The target is the Essential protein Yae1 N-terminal domain-containing protein from Eubacterium ventriosum: MSYNTEMDRQYKRGLAEGWRKGIAEGKAQGSGQVNKLIKALMSEKKYDELEKSAEDESYQKELMKKYKIME

The starting design is an 83-residue minibinder: SRELAIKADEIAEKLYEILDAGGDVDIDLIKSLIDEARKIKAEAEAADSSEEIKEVKRKLSALAKALELVQEQQRINRALKNQ

In silico complex, binder last:
């Protein structure tokens, strides 16, 4: 067993855990907001708006403010 | 249109796979998307005018984008679990 190989594994594991925690925190908030927006747009049959929001993050945020999902 | 009905079924199948895999997903959203896919399939089967077909395509495009957003969440969750 190489000491350098084990230290490299521990380093990569620490990076993955830090990345995973940051992703999980951002995804928890973002996923809930996006899910609420999808529900609102589908219930109102706003198909064009849903498609555009999936392609344009600025427009997506604008709609979230309109539906009071954000702020 | 049979081609559009097949696309609706494919989206529904992928949504069922996400629901069956479980995990950190919004179950109510997935079920509502499956219901919408079933409605769009019926509309596709009944559509016979160019305007009806255009409307079905519009709905399918929106549903496909919703599926993409849900699939991205699933892929990220699986990557995190492999850590």
């Amino acid at each position: 067993m190489s000491y350098n190989t084990e230290m490299d594994r521990q380093y990569k594991r620490g990076l993955a855990e830090g990345w995973r925690k940051g992703i999980a925190e951002g995804k928890a908030q973002g996923s809930g907001q996006v899910n609420k927006l999808i529900k609102a747009l589908m219930s109102e049959k706003k198909y064009d708006e849903l498609e555009k929001s999936a392609e344009d993050e600025s427009y997506q945020k604008e709609l979230m403010k309109k539906y009071k999902i954000m702020e | 249109s049979r081609e559009l009905a097949i696309k609706a079924d494919e989206i529904a199948e992928k949504l069922y796979e996400i629901l069956d895999a479980g995990g950190d997903v919004d179950i109510d959203l997935i079920k509502s998307l499956i219901d919408e896919a079933r409605k769009i399939k019926a509309e596709a089967e009944a559509a016979d005018s160019s305007e009806e077909i255009k409307e079905v395509k519009r709905k399918l495009s929106a549903l496909a984008k919703a599926l993409e957003l849900v699939q991205e969440q699933q892929r990220i969750n699986r990557a995190l679990k492999n850590q």

The site is a helical surface of the target. Its middle is hydrophobic, formed by V34, I38, M42, Y47 and L50. Around this lie the polar S31 and N35, the basic K39, and an acidic patch of D48, E51 and E55.

The binder meets it with its second and third helices. Helix 2 covers the target's I38, K39 and M42, while helix 3 runs from the acidic patch toward the target's K27. Each candidate is made from the best design so far, called the template, and compared with it. All structures and outcomes here come from computation, with nothing measured by experiment.

The first candidate is S32Q+Q73S. On binder helix 2, S32 has no lasting partner, and on helix 3, Q73 rests against the target's S31 and hydrogen-bonds to it. The modelled interface improves, and this becomes the template. Q32 hydrogen-bonds to the target's S43 and K39 backbone, S73 bonds to its N35, and binder L80 picks up target A28. Glutamine's longer reach may help, but either substitution could be responsible.

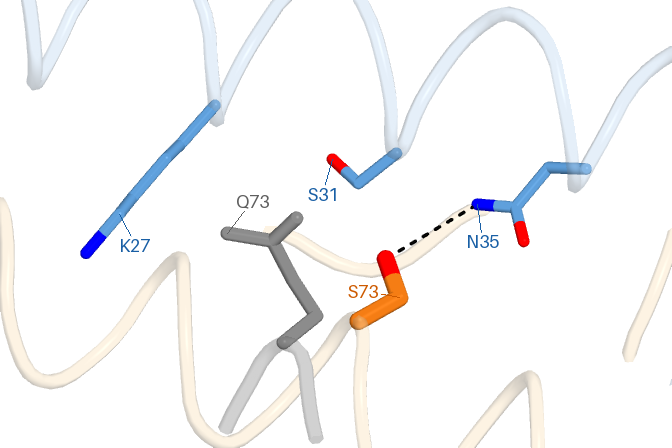
Q73S beside target K27, S31 and N35, with the old side chain gray, the new one orange and target residues blue. The close-ups each come from a single predicted structure, whose polar contacts are dashed; the text goes by what most predictions agree on, which may be fewer bonds.

I27L changes a helix 2 residue that makes no consistent contact with the target. It is predicted to be neutral, and the template stays. Leucine finds no partner either, as seems reasonable for a swap between similar side chains outside the interface.

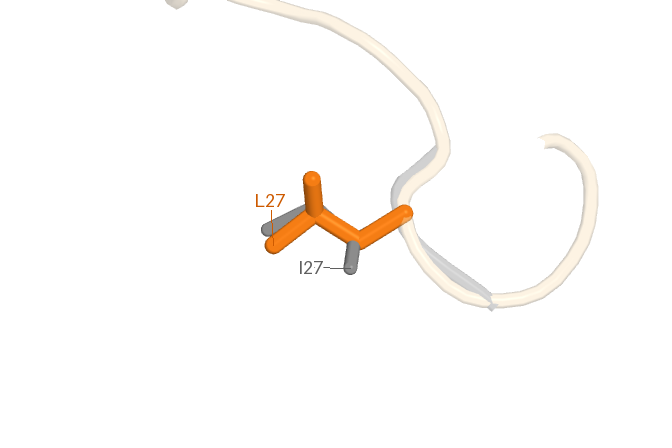
I27L, with no target residue near enough to draw.

A62S adds a hydroxyl to the helix 3 alanine that sits against the target's Y47. The modelled interface deteriorates sharply, so alanine stays. The binder can no longer be placed reliably, which leaves no new contacts to read. A likely reason is the cost of burying a polar group in a snug spot against an aromatic ring.

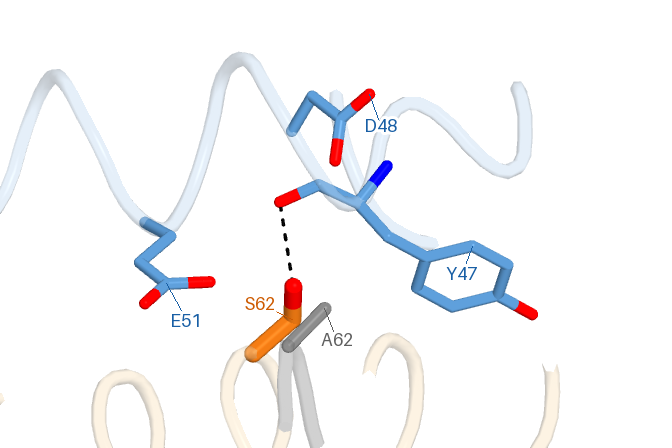
A62S with target Y47, D48 and E51.

Next door, S61R replaces a serine that hydrogen-bonds to the target's E51. This is predicted to be strongly beneficial and joins the template. The arginine lies along E51 and forms a salt bridge with it. A long, positive side chain probably suits the acidic patch because it offers both contact surface and an opposite charge.

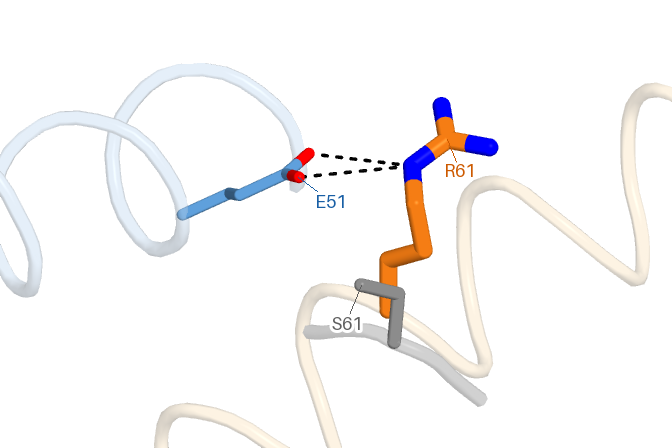
S61R and target E51.

Q32D+L33R alters two neighbours on helix 2. Q32 bonds to the target's S43 and K39 backbone, and L33 touches its M42. The pair is predicted to be highly deleterious and is dropped. No dependable binding arrangement emerges. Aspartate may be too short to keep the bonds, and arginine brings charge to a hydrophobic contact, but their effects cannot be separated.

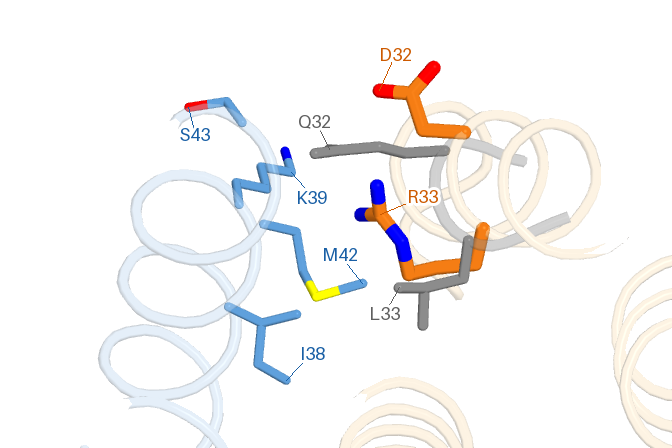
Q32D+L33R with target I38, K39, M42 and S43.

K59E reverses the charge of a helix 3 lysine that leans on the target's Y47. The modelled interface deteriorates, and lysine is kept. Glutamate still touches Y47, so the contacts do not explain the loss. Repulsion from the target's nearby acidic patch is one possibility.

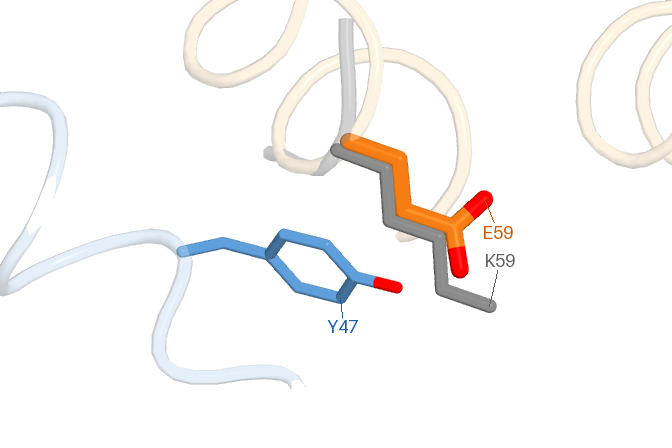
K59E next to target Y47.

L33F+L80P replaces two binder leucines: L33 against the target's M42, and L80, late in helix 3, against its A24, K27 and A28. The candidate is predicted to be deleterious and is set aside. The binder shifts, with F33 touching target I38 and M42 and P80 holding no stable contact. Among other changes, binder E36 trades target M42 for a salt bridge to K45, and binder L69 loses target I38. Proline's tendency to break helices makes it a suspect, though the bulkier phenylalanine may contribute.

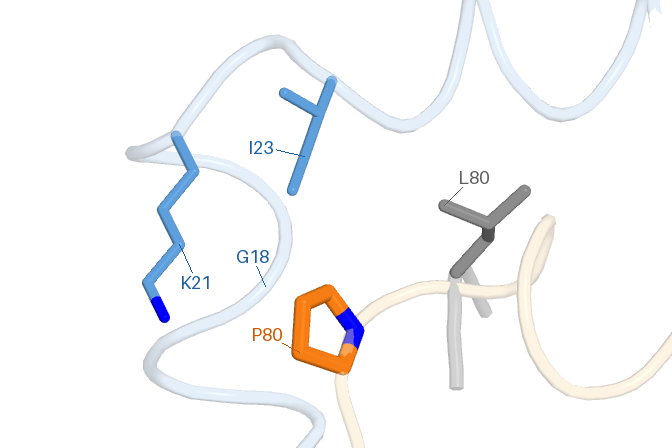
L80P with target G18, K21 and I23, the old binder overlaid on the new pose.

Q83L changes the binder's last residue, in a loop with no regular target contact. The predicted effect is neutral, so the template is unchanged. Leucine reaches the target's R20, while binder L80 loses target A28. The two may cancel, or a contact from a loose chain end may be worth little.

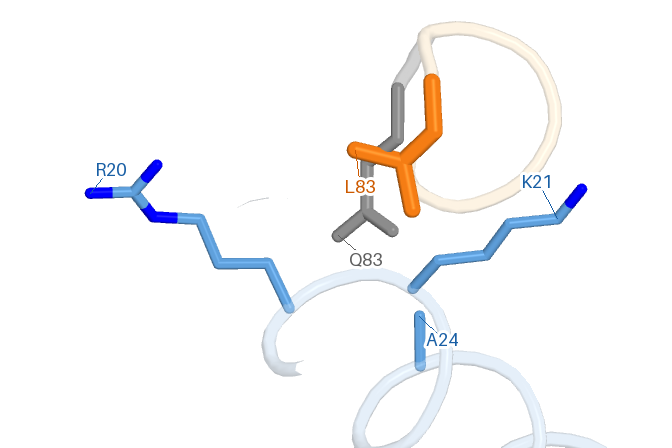
Q83L with target R20, K21 and A24, the old binder overlaid on the new pose.

L29Y+E36G returns to helix 2, where L29 nestles among the target's N35, I38 and K39. Binder E36 touches target M42 and Y47 and hydrogen-bonds to the latter. The modelled interface deteriorates severely, and neither substitution is kept. The binder's placement becomes uncertain. Tyrosine may be too large for the space, while glycine removes the bonding side chain and tends to loosen helices, so either could be the cause.

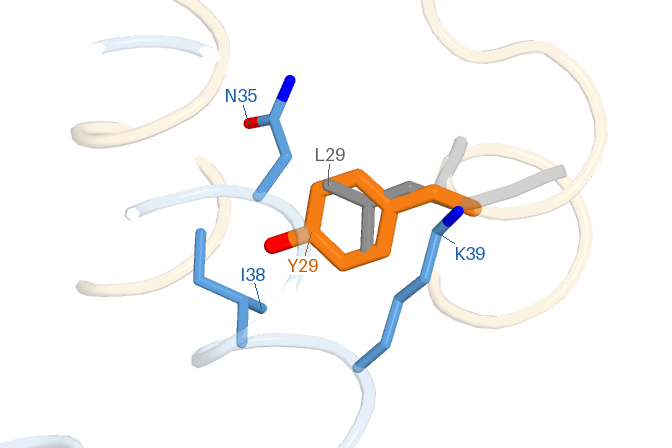
L29Y with target N35, I38 and K39, the variant overlaid on the earlier pose.

Y16Q+R61S combines a change on helix 1, where Y16 has no persistent target partner, with removal of the arginine paired with target E51. It is predicted to be strongly deleterious, and the template stands. Q16 makes no lasting contact either, and S61 goes back to a simple hydrogen bond with E51. Given the earlier gain from S61R alone, losing arginine is the likely cause, although Y16Q could affect the binder's own fold.

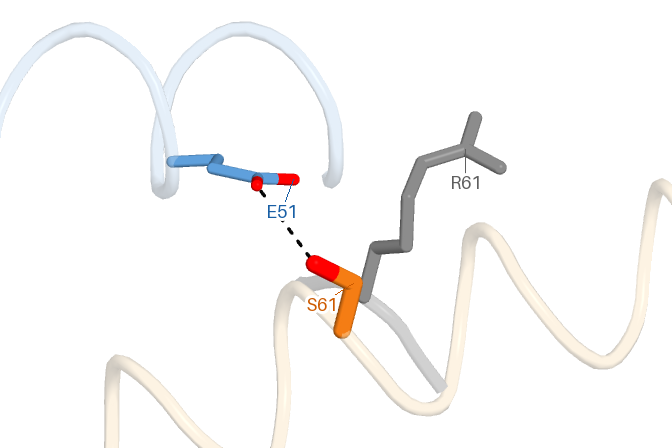
R61S and target E51.

A62N puts an amide in place of the binder methyl group that meets the target's Y47. The result is a large deterioration of the modelled interface, and A62 remains. As with serine, no trustworthy pose is found. Both replacements are larger and more polar than alanine, suggesting that this spot needs something small and nonpolar.

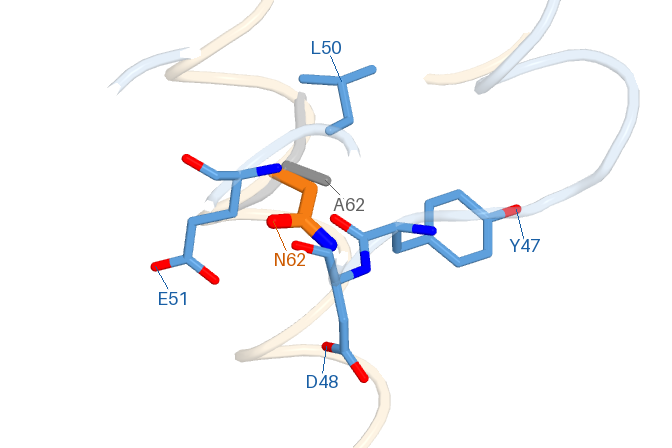
A62N with target Y47, D48, L50 and E51, the variant overlaid on the earlier pose.

S73L replaces a helix 3 serine that, in the current template, hydrogen-bonds to the target's S31. Predicted to be highly deleterious, it is discarded. Leucine presses against target S31 and V34, and the binder moves. Its L69 leaves target V34 for W19, while its I76 and L80 lose target K27 and A24, respectively. A branched side chain that cannot hydrogen-bond seems to push the helix out of its seat.

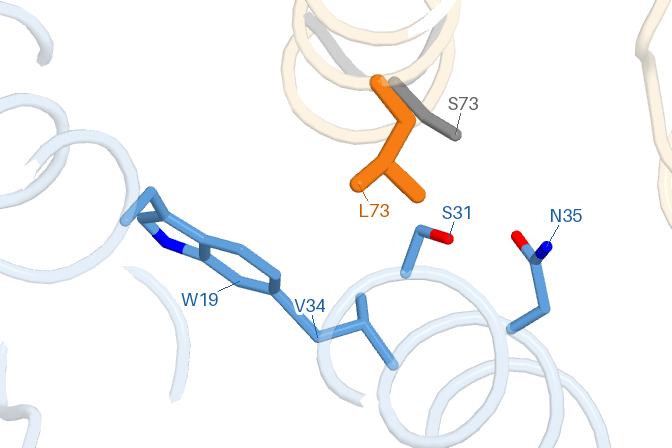
S73L with target W19, S31, V34 and N35, the old binder overlaid on the new pose.

One turn earlier, L69Q swaps a leucine that touches the target's V34, I38 and A54 for a polar residue. The modelled interface improves, making this the template. Glutamine keeps the V34 and I38 contacts and adds hydrogen bonds to target N35 and to the side chain and backbone of target S31. Binder L63, A66 and S73 also gain contacts with target M42, I38 and N35, respectively, though A66 loses target L50 and L80 loses target A28. Glutamine probably fits because this spot is a boundary, with hydrophobic surface for its stem and polar partners for its tip.

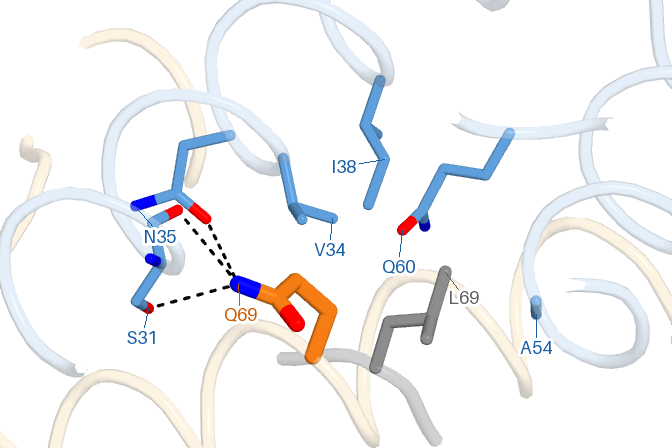
L69Q with target S31, V34, N35, I38, A54 and Q60.

R61Y exchanges the binder arginine that bridges to target E51 for an aromatic ring. This is predicted to be deleterious, so arginine stays. Tyrosine still lies against E51 but forms no salt bridge, and binder K65 loses its contacts with target E51 and E55, including its own bridge. With both serine and tyrosine trailing arginine, positive charge appears to matter beyond bulk.

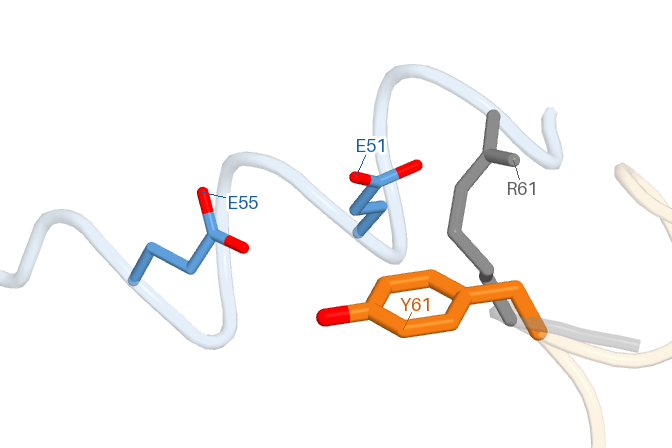
R61Y with target E51 and E55.

Q69V shortens the binder glutamine that bonds to the target's S31 and N35 and touches its V34 and I38. The modelled interface deteriorates greatly, and glutamine is retained. Valine keeps both hydrophobic contacts but none of the hydrogen bonds, and binder L63 and A66 lose target M42 and I38. Together with the leucine comparison, this suggests that the polar bonds give glutamine its advantage.

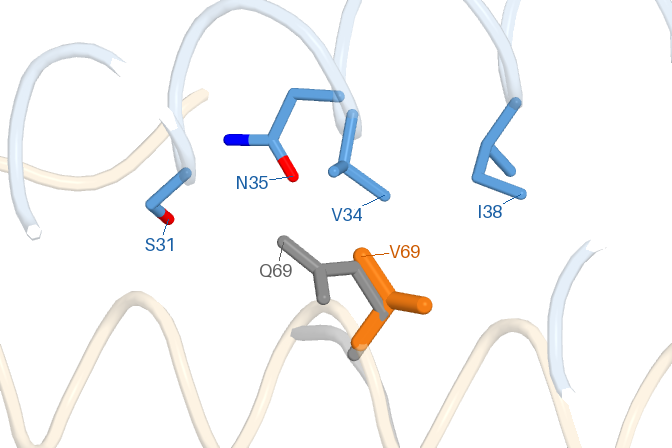
Q69V with target S31, V34, N35 and I38.

L29V trims the helix 2 leucine lying against the target's N35, I38 and K39. The substitution is predicted to be deleterious and is not carried forward. Valine keeps N35 and K39 but misses I38. A few contacts appear elsewhere, but the losses include binder D26's salt bridge to target K39 and binder Q69's bond to the target's S31 backbone. Leucine's extra length probably helps seat this region.

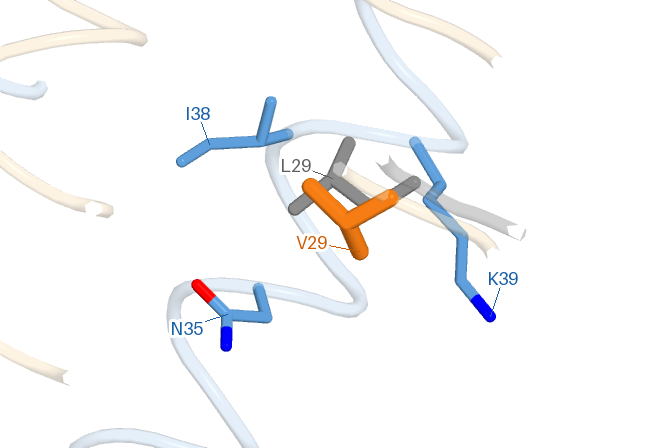
L29V with target N35, I38 and K39.

K59R keeps the positive charge on the binder residue that leans against target Y47. The modelled interface holds about level, and the template keeps lysine. Arginine maintains the contact and adds a hydrogen bond to Y47, while binder E36 stops packing against that ring. The gain and loss may offset each other.

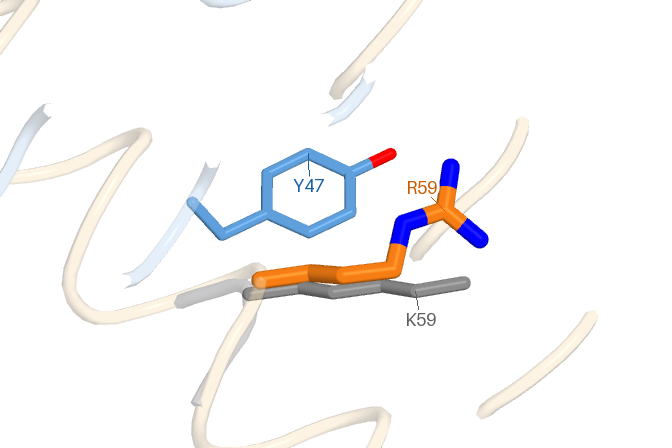
K59R next to target Y47.

The best design overall carries S32Q+S61R+L69Q+Q73S. Its interface is confidently predicted and, in the models, greatly improved over the start.

Its sequence is: SRELAIKADEIAEKLYEILDAGGDVDIDLIKQLIDEARKIKAEAEAADSSEEIKEVKRKLRALAKALEQVQESQRINRALKNQ

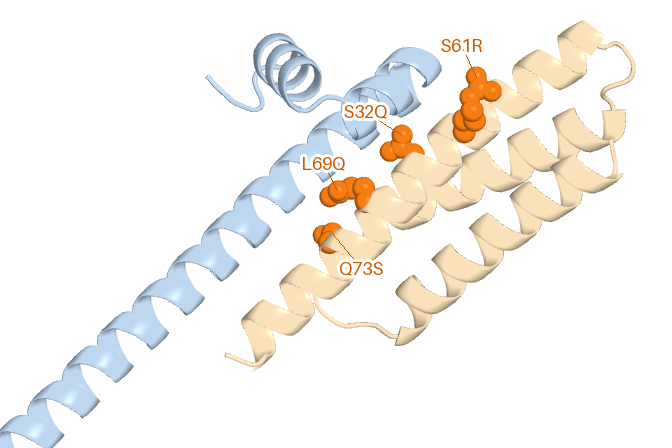
The whole final complex, with the target pale blue, the binder pale orange and side chains that differ from the start as orange spheres.

For this target, the predictions favor a closely fitted hydrophobic centre with polar partners around it. On the binder, that means leucine at 29 against target I38, L33 and L63 against target M42, and a small alanine at 62 against target Y47 and L50. Binder I76 and L80 extend the contact over the target's A24 to A28 stretch.

The acidic patch favors long, positive side chains, with binder R58, R61 and K65 pairing with target D48, E51 and E55, and either lysine or arginine at binder position 59. Facing the target's S31 and N35, the favored residues are glutamine at 69 and a compact serine at 73. Binder D26, Q32 and E36 complete the rim by bonding to target K39, S43 and Y47.

The predictions argue against larger, polar residues at binder position 62, negative charge at 59, loss of positive charge at 61, valine at 29, and purely hydrophobic side chains at 69 or 73. Tyrosine at 29, aspartate at 32, arginine or phenylalanine at 33, glycine at 36 and proline at 80 also deserve caution, though each appears only as part of a pair.